A tryptophan sits on a strand near the end of the target, a PKD domain-containing protein from Methanosarcina, offering its broad ring to a binder. The sequence shown may be just one domain of that protein.

Target: SSTKQNPTHKYSKAGKYTVTLKVTNAAGSNTVTKSNYITVTGTSQAPVADFWGWPLSGKAPLKVTFTETSKGSPTSWKWDFGDGKSSTEKSPTHTYSAARTYTVKLTATNAAGSSTKTKWNYIKVAK

The starting minibinder, 91 residues long: DLLAALARQIAEELPDLARERLGLSEGDEILEVKVFQYDPDSGVLYVEVDIKRDGSTEENSLVFEIPADIPSSELRERLKKELGEFDLERV

Co-folded model of the target and the binder:
Amino acid sequence: SSTKQNPTHKYSKAGKYTVTLKVTNAAGSNTVTKSNYITVTGTSQAPVADFWGWPLSGKAPLKVTFTETSKGSPTSWKWDFGDGKSSTEKSPTHTYSAARTYTVKLTATNAAGSSTKTKWNYIKVAK
Amino acid sequence: DLLAALARQIAEELPDLARERLGLSEGDEILEVKVFQYDPDSGVLYVEVDIKRDGSTEENSLVFEIPADIPSSELRERLKKELGEFDLERV
């Protein structure tokens, strides 16, 4: 598949914006990202944890593949999938068995420290 | 392009609404608004607001859905509704 749109917007009052349009089908996903922010990386800085998952919704049991996109060269990872389960894999696949909405958390660590990214109401499992 | 226009409108309106809804103060930041992941089967756009509270080592993202065919005149109220689904004490 392919995306037909590449929306990009920056809004200085409330911070920086990245707009990403991704189209996913049975053959996989194709991501187009434009970013207007610049990250200044100093020496000896903790990672900046980040990730995305797919699919974000579906019927139980729902198998979600998580992709780690952290900055700062993490050397270890800790996932909290929101269902009481965890993983230390860099980019795990996790299956949600109960129908509910899950908040997902990633902690990324390097020699300089750790950071945590929490995505609230991220995975929505139906039925 | 209709999806691009919707994404721009979301990015323009959402930061102030999110700041108001979450009670963000001067030191708190909205780091990023992502309009990502159009799902043609369900007809929704996934929207993400990335937030960092002053002094925190944690970043938080609010993720929700907007119908891709939403009329422009209804978008603001829909954004308020979606933001209302989040528990202020947990974000």

None of these binders has been made or tested, so every structure and outcome is a prediction. In the starting model, the binder's third strand pairs with the target strand carrying that tryptophan, W120, while its first strand meets the backbone of target T20. Each design mutates the best one so far, called the parent sequence, and is compared with it.

## Design 1: L31, Q37 and N60

L31→E, Q37→E and N60→L come together. Binder L31 grazes target K16 and Y17, Q37 grazes target K22 and T24, and N60 hydrogen-bonds to target W120. Predicted affinity holds level, and the parent stays. Binder E37 gains backbone hydrogen bonds with target K22 and T24, while L60 keeps its packing but loses the hydrogen bond. Gains and losses may cancel.

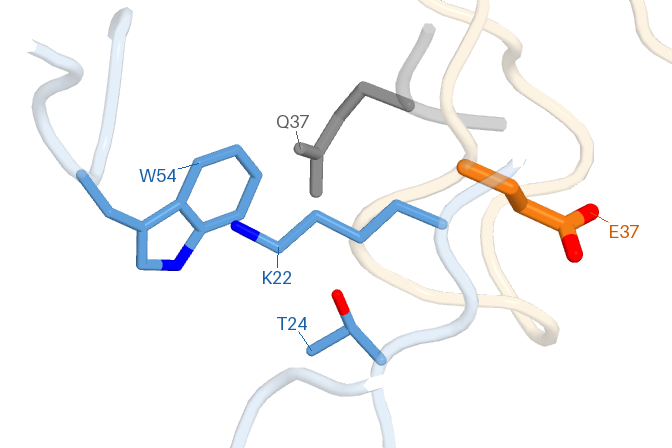
Q37→E beside target K22, T24 and W54, with the old side chain gray, the new one orange and the target's residues blue. Here and below, any dashes link polar atoms that lie close in one sampled model; the description keeps to bonds found in a majority of the models.

## Design 2: V35

V35→I enlarges the residue whose backbone pairs with target T20. Predicted affinity hardly moves, so valine stays. The isoleucine only brushes T20, and the contacts don't explain why losing the hydrogen bond costs so little.

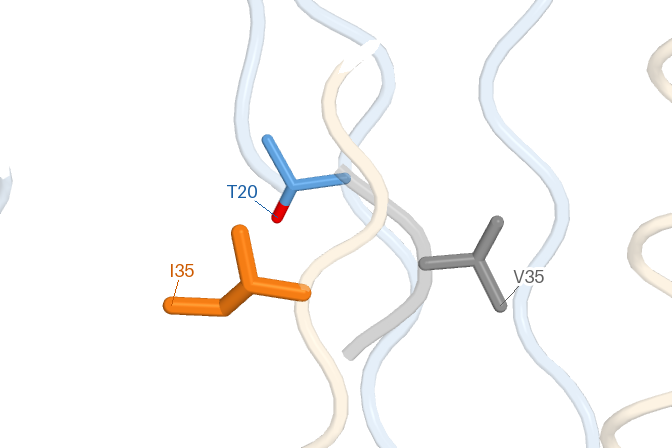
V35→I near target T20, with the old binder laid onto the new pose.

## Design 3: L31, V33 and S61

L31→Q and V33→Q replace residues lightly touching the target's K16 to V19 stretch. S61→Y alters one that pairs with the backbone of target T118 and W120. Predicted affinity falls sharply, leaving no reliable binding pose. Tyrosine may crowd the paired strands, though the glutamines could also unsettle the binder's fold.

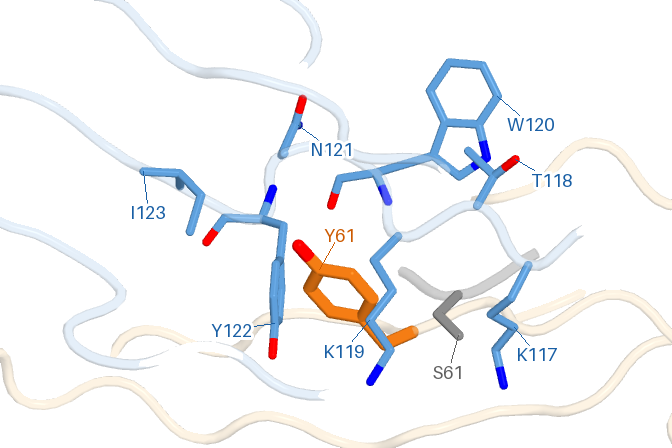
S61→Y overlaid on the parent's pose, along target K117 to I123.

## Design 4: E59

Binder E59 makes backbone hydrogen bonds with target T116 and T118 and a salt bridge with target K117. With E59→P, predicted affinity falls steeply, and the binder can't be placed with confidence. Proline lacks both a backbone NH and a charge, so it probably disrupts the strand pairing along with the salt bridge.

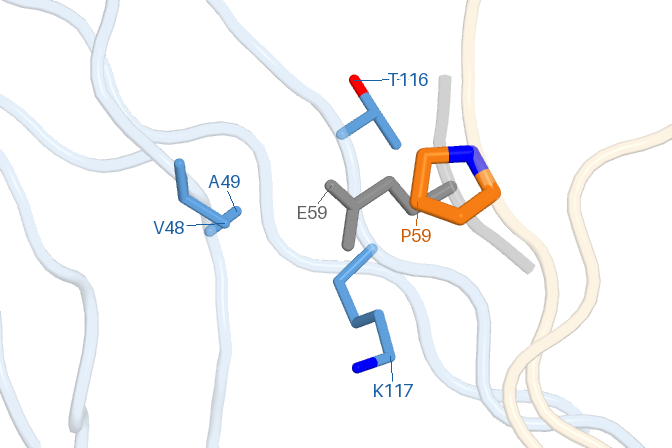
E59→P beside target V48, A49, T116 and K117.

## Design 5: A7

A7→V adds bulk where the binder's first helix skims target V19. The result is about the same predicted affinity, and the mutation is dropped. The pose shifts and valine finds no lasting contact, suggesting a peripheral position.

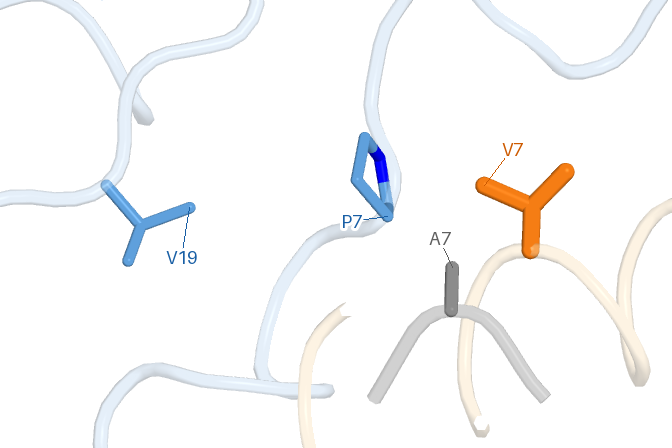
A7→V near target P7 and V19.

## Design 6: E12, Q37 and E48

E12→D changes a faint contact with target Y11, Q37→N faint ones with target K22 and T24, and E48→R a salt bridge with target K119. A large fall in predicted affinity follows, with no dependable pose. Putting a positive arginine opposite lysine is the likeliest cause, though it isn't tested alone.

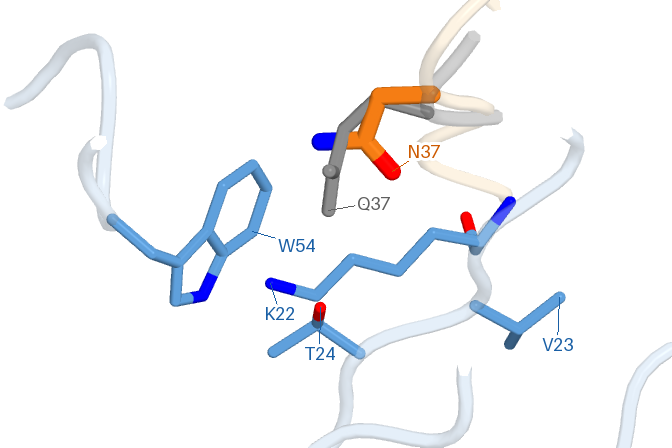
Q37→N overlaid on the parent's pose, near target K22, T24 and W54.

## Design 7: L45 and V91

L45→S replaces a residue with no regular target contact, and V91→K one that rests against target W120. Predicted affinity falls, and the binder's placement becomes uncertain. Serine might weaken the binder's own core, or lysine might suit the ring less well than valine.

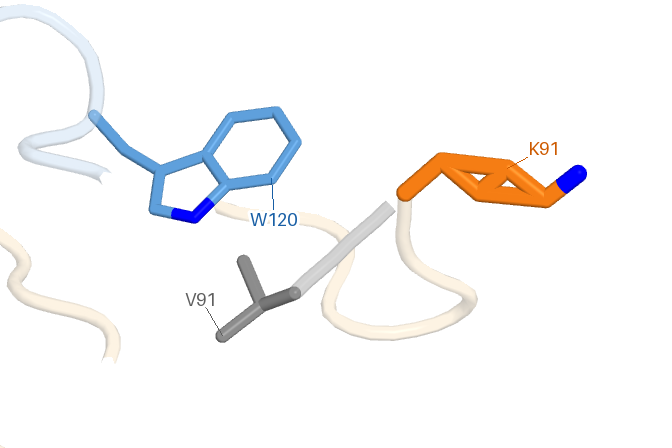
V91→K overlaid on the parent's pose, beside target W120.

## Design 8: I30, N60 and S61

I30→V trims a residue just reaching target K16, while N60→V and S61→F change neighbors that both hydrogen-bond to target W120. Predicted affinity falls a long way, and no clear pose emerges. As in design 3, a ring at binder position 61 may be too bulky, but both cases include other mutations.

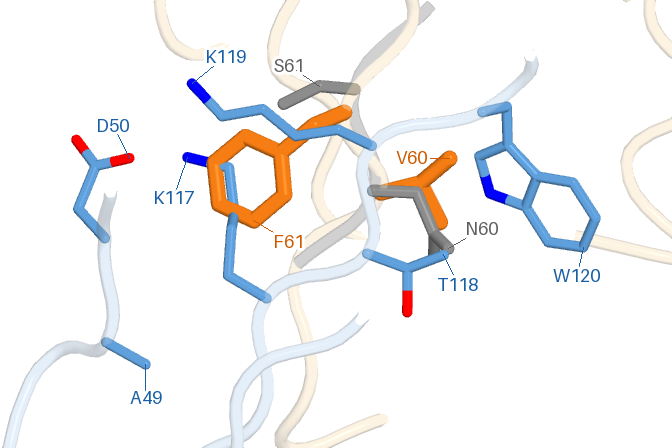
S61→F and N60→V overlaid on the parent's pose, along target K117 to W120.

## Design 9: F36

F36→Q swaps a ring lying against target L56 for a polar side chain. Predicted affinity rises, making this the new parent sequence. Binder Q36 merely grazes target K22, but its neighbor Q37 now hydrogen-bonds to the backbone of target G53 and takes up the L56 contact. Removing the ring may let the strand settle more favorably.

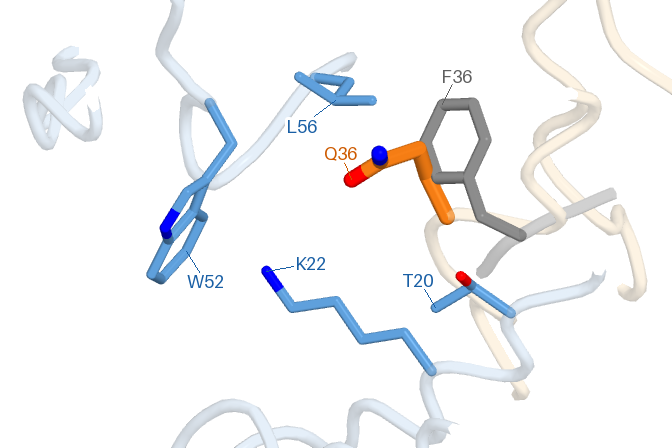
F36→Q among target T20, K22, W52 and L56.

## Design 10: Q36, P40 and E48

Q36→E and P40→T alter light contacts with target K22 and N25, and E48→D shortens the acid bridging to target K119. Predicted affinity falls. In a shifted pose, both new acids form salt bridges with K119, but binder D48 lacks glutamate's packing against it, and binder Q37 leaves target L56. Lost packing may outweigh the extra charge pair.

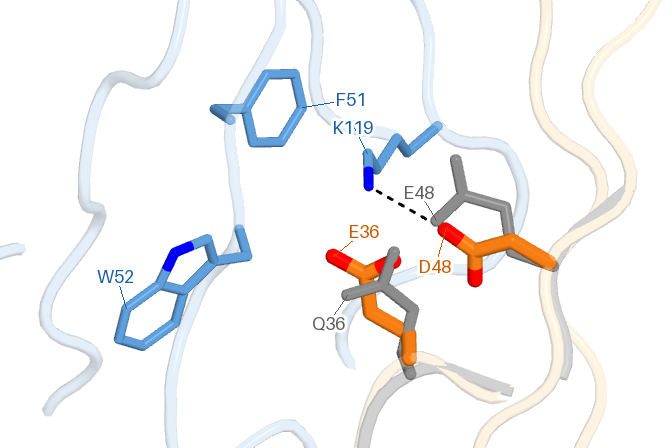
Q36→E and E48→D near target F51, W52 and K119, with the old binder laid onto the new pose.

## Design 11: A4, A11 and F86

A4→D and A11→L change helix residues that brush target L21 and lean on target V19, respectively. F86→W enlarges a ring against target W120 and N121. Predicted affinity is essentially unchanged, so none is kept. The new tryptophan holds the same partners, while both helix positions lose their contacts, which may therefore matter little.

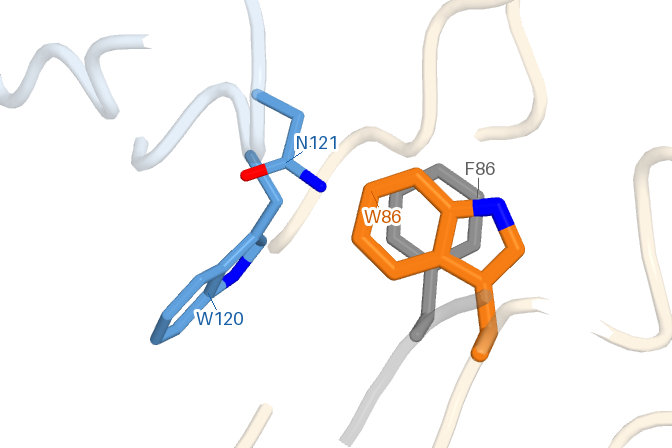
F86→W beside target W120 and N121.

## Design 12: V35 and Y46

In the parent sequence, V35 pairs with the backbone of target T20 and K22, and Y46 sits against target L56 while hydrogen-bonding to target S57. With V35→L and Y46→R, predicted affinity falls heavily, and no trustworthy pose remains. Leucine favors strands less than valine does, and arginine removes an aromatic contact, so either could be responsible.

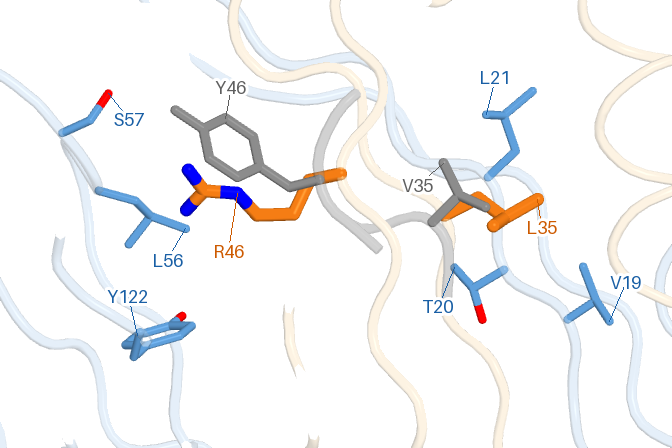
Y46→R and V35→L near target T20, L21, L56 and S57.

## Design 13: P15

P15→H replaces a helix proline nestled against target Y17. Predicted affinity falls. Histidine still meets Y17, while elsewhere binder R90 comes off target W120 and binder K34 moves away from the like-charged target K119. These mixed changes offer no clear explanation.

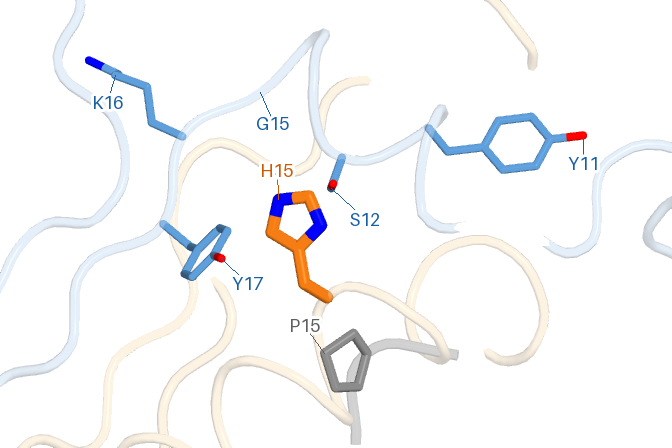
P15→H near target Y11, K16 and Y17.

## Design 14: K34, Q36 and N60

K34→H changes the salt-bridge partner of target D50, Q36→Y a glancing contact with target K22, and N60→S a hydrogen-bond partner of target W120. Predicted affinity falls far below the parent's, with the pose unresolved. Losing the lysine's charge, returning a ring to position 36 and shortening residue 60 could each contribute.

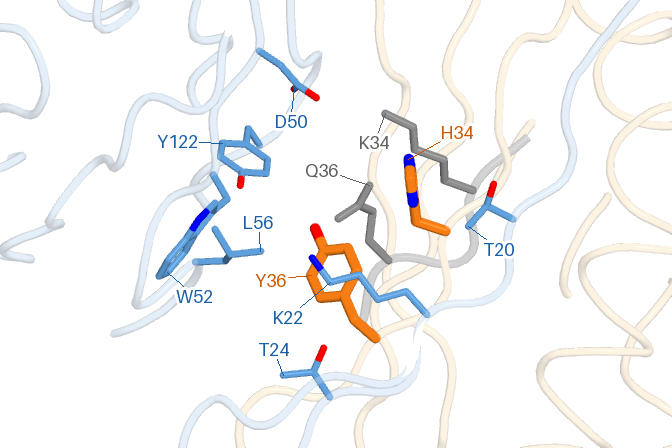
Q36→Y and K34→H near target K22, D50, W52 and L56.

## Design 15: S61 and R90

S61→G removes a side chain touching target K119, and R90→E reverses a charge beside target W120. Predicted affinity rises, and both mutations carry forward. Glycine preserves the backbone pairing, and glutamate still touches W120. As the pose shifts, target K117 trades a salt bridge with binder E59 for one with binder E48. Extra room or added negative charge near the target's lysines may help, but the two aren't separated.

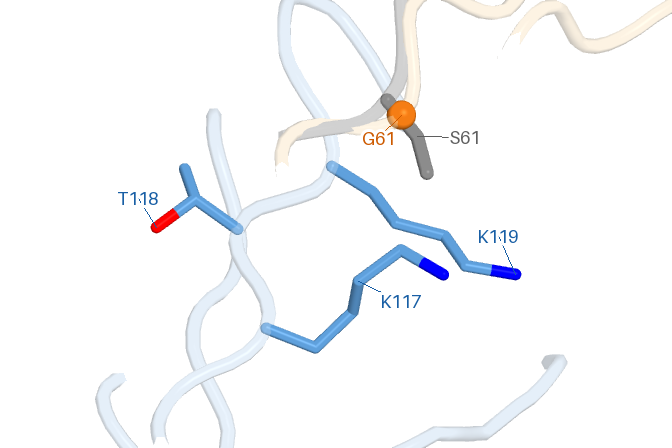
S61→G opposite target K117, T118 and K119.

## Design 16: E58, N60 and D87

Next come E58→H, N60→H and D87→S. Binder E58 lies against target T116, N60 hydrogen-bonds to target W120, and D87 has no persistent partner. A rise in predicted affinity makes this the parent sequence. The pose shifts, with H58 adding a hydrogen bond to target T118 and H60 retaining both bond and packing at W120. The added bond is a plausible contributor, though no mutation can take sole credit.

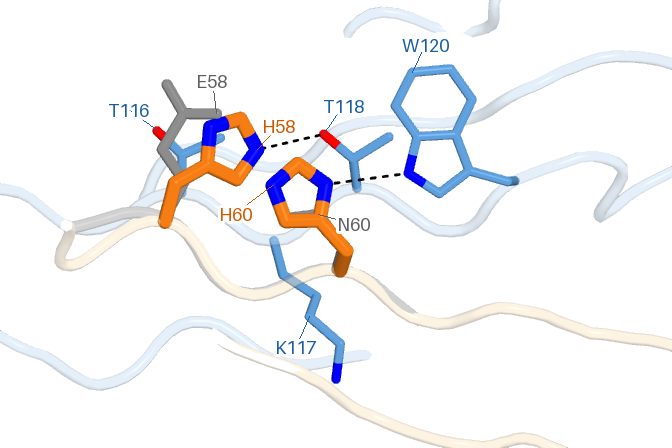
N60→H and E58→H near target T116, T118 and W120, with the old binder laid onto the new pose.

## Design 17: E48

E48→P replaces the glutamate that now bridges to both target K117 and K119. Predicted affinity falls sharply, and the model finds no convincing pose. Proline can make neither salt bridge and probably distorts the binder's second strand too.

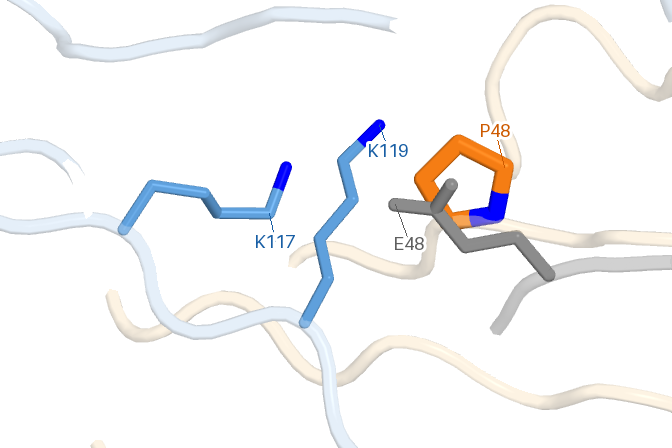
E48→P overlaid on the parent's pose, beside target K117 and K119.

## Design 18: L6 and V33

L6→I changes a helix residue without a stable target contact, and V33→T one that only skims target T18 and V19. Predicted affinity falls steeply, with no settled pose. Such thin contacts don't explain the result; the damage may lie in the binder's own packing.

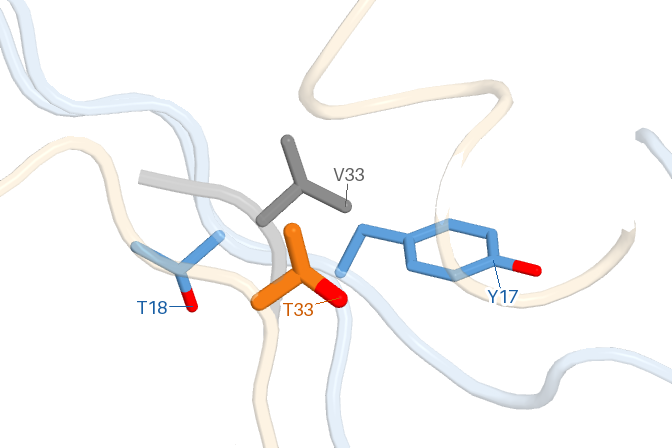
V33→T overlaid on the parent's pose, near target Y17 and T18.

## What this target wants

Design 16 is the best overall, with predicted affinity far above the start and a confidently modelled interface. It carries F36→Q, E58→H, N60→H, S61→G, D87→S and R90→E.

Final sequence: DLLAALARQIAEELPDLARERLGLSEGDEILEVKVQQYDPDSGVLYVEVDIKRDGSTHEHGLVFEIPADIPSSELRERLKKELGEFSLEEV

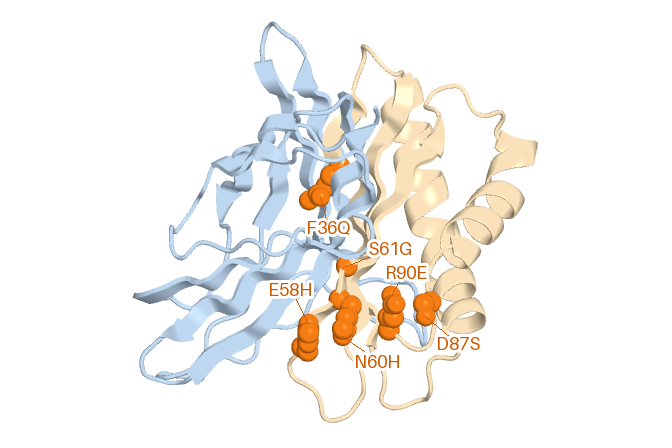
The final complex, with the target pale blue, the binder pale orange and side chains that differ from the start as orange spheres.

The predictions favor a binder strand that pairs with target T116, T118 and W120 through positions 59 and 61, with a small residue at 61 and hydrogen-bonding side chains at 58 and 60. Binder H60, L62, F86, E90 and V91 surround target W120 with largely nonpolar packing. Acids at binder positions 48 and 50 complement target K117 and K119, while binder K34 pairs with target D50. Near target W54 and L56, the favored arrangement has tyrosine at binder position 46 and glutamines at 36 and 37.

The clearest thing to avoid is proline at binder strand positions 48 and 59, whereas the helix proline at 15 fares better than histidine. Designs with several mutations also caution, less directly, against a ring at 61, arginine at 46 or 48, and polar replacements for V33, L45 or V91.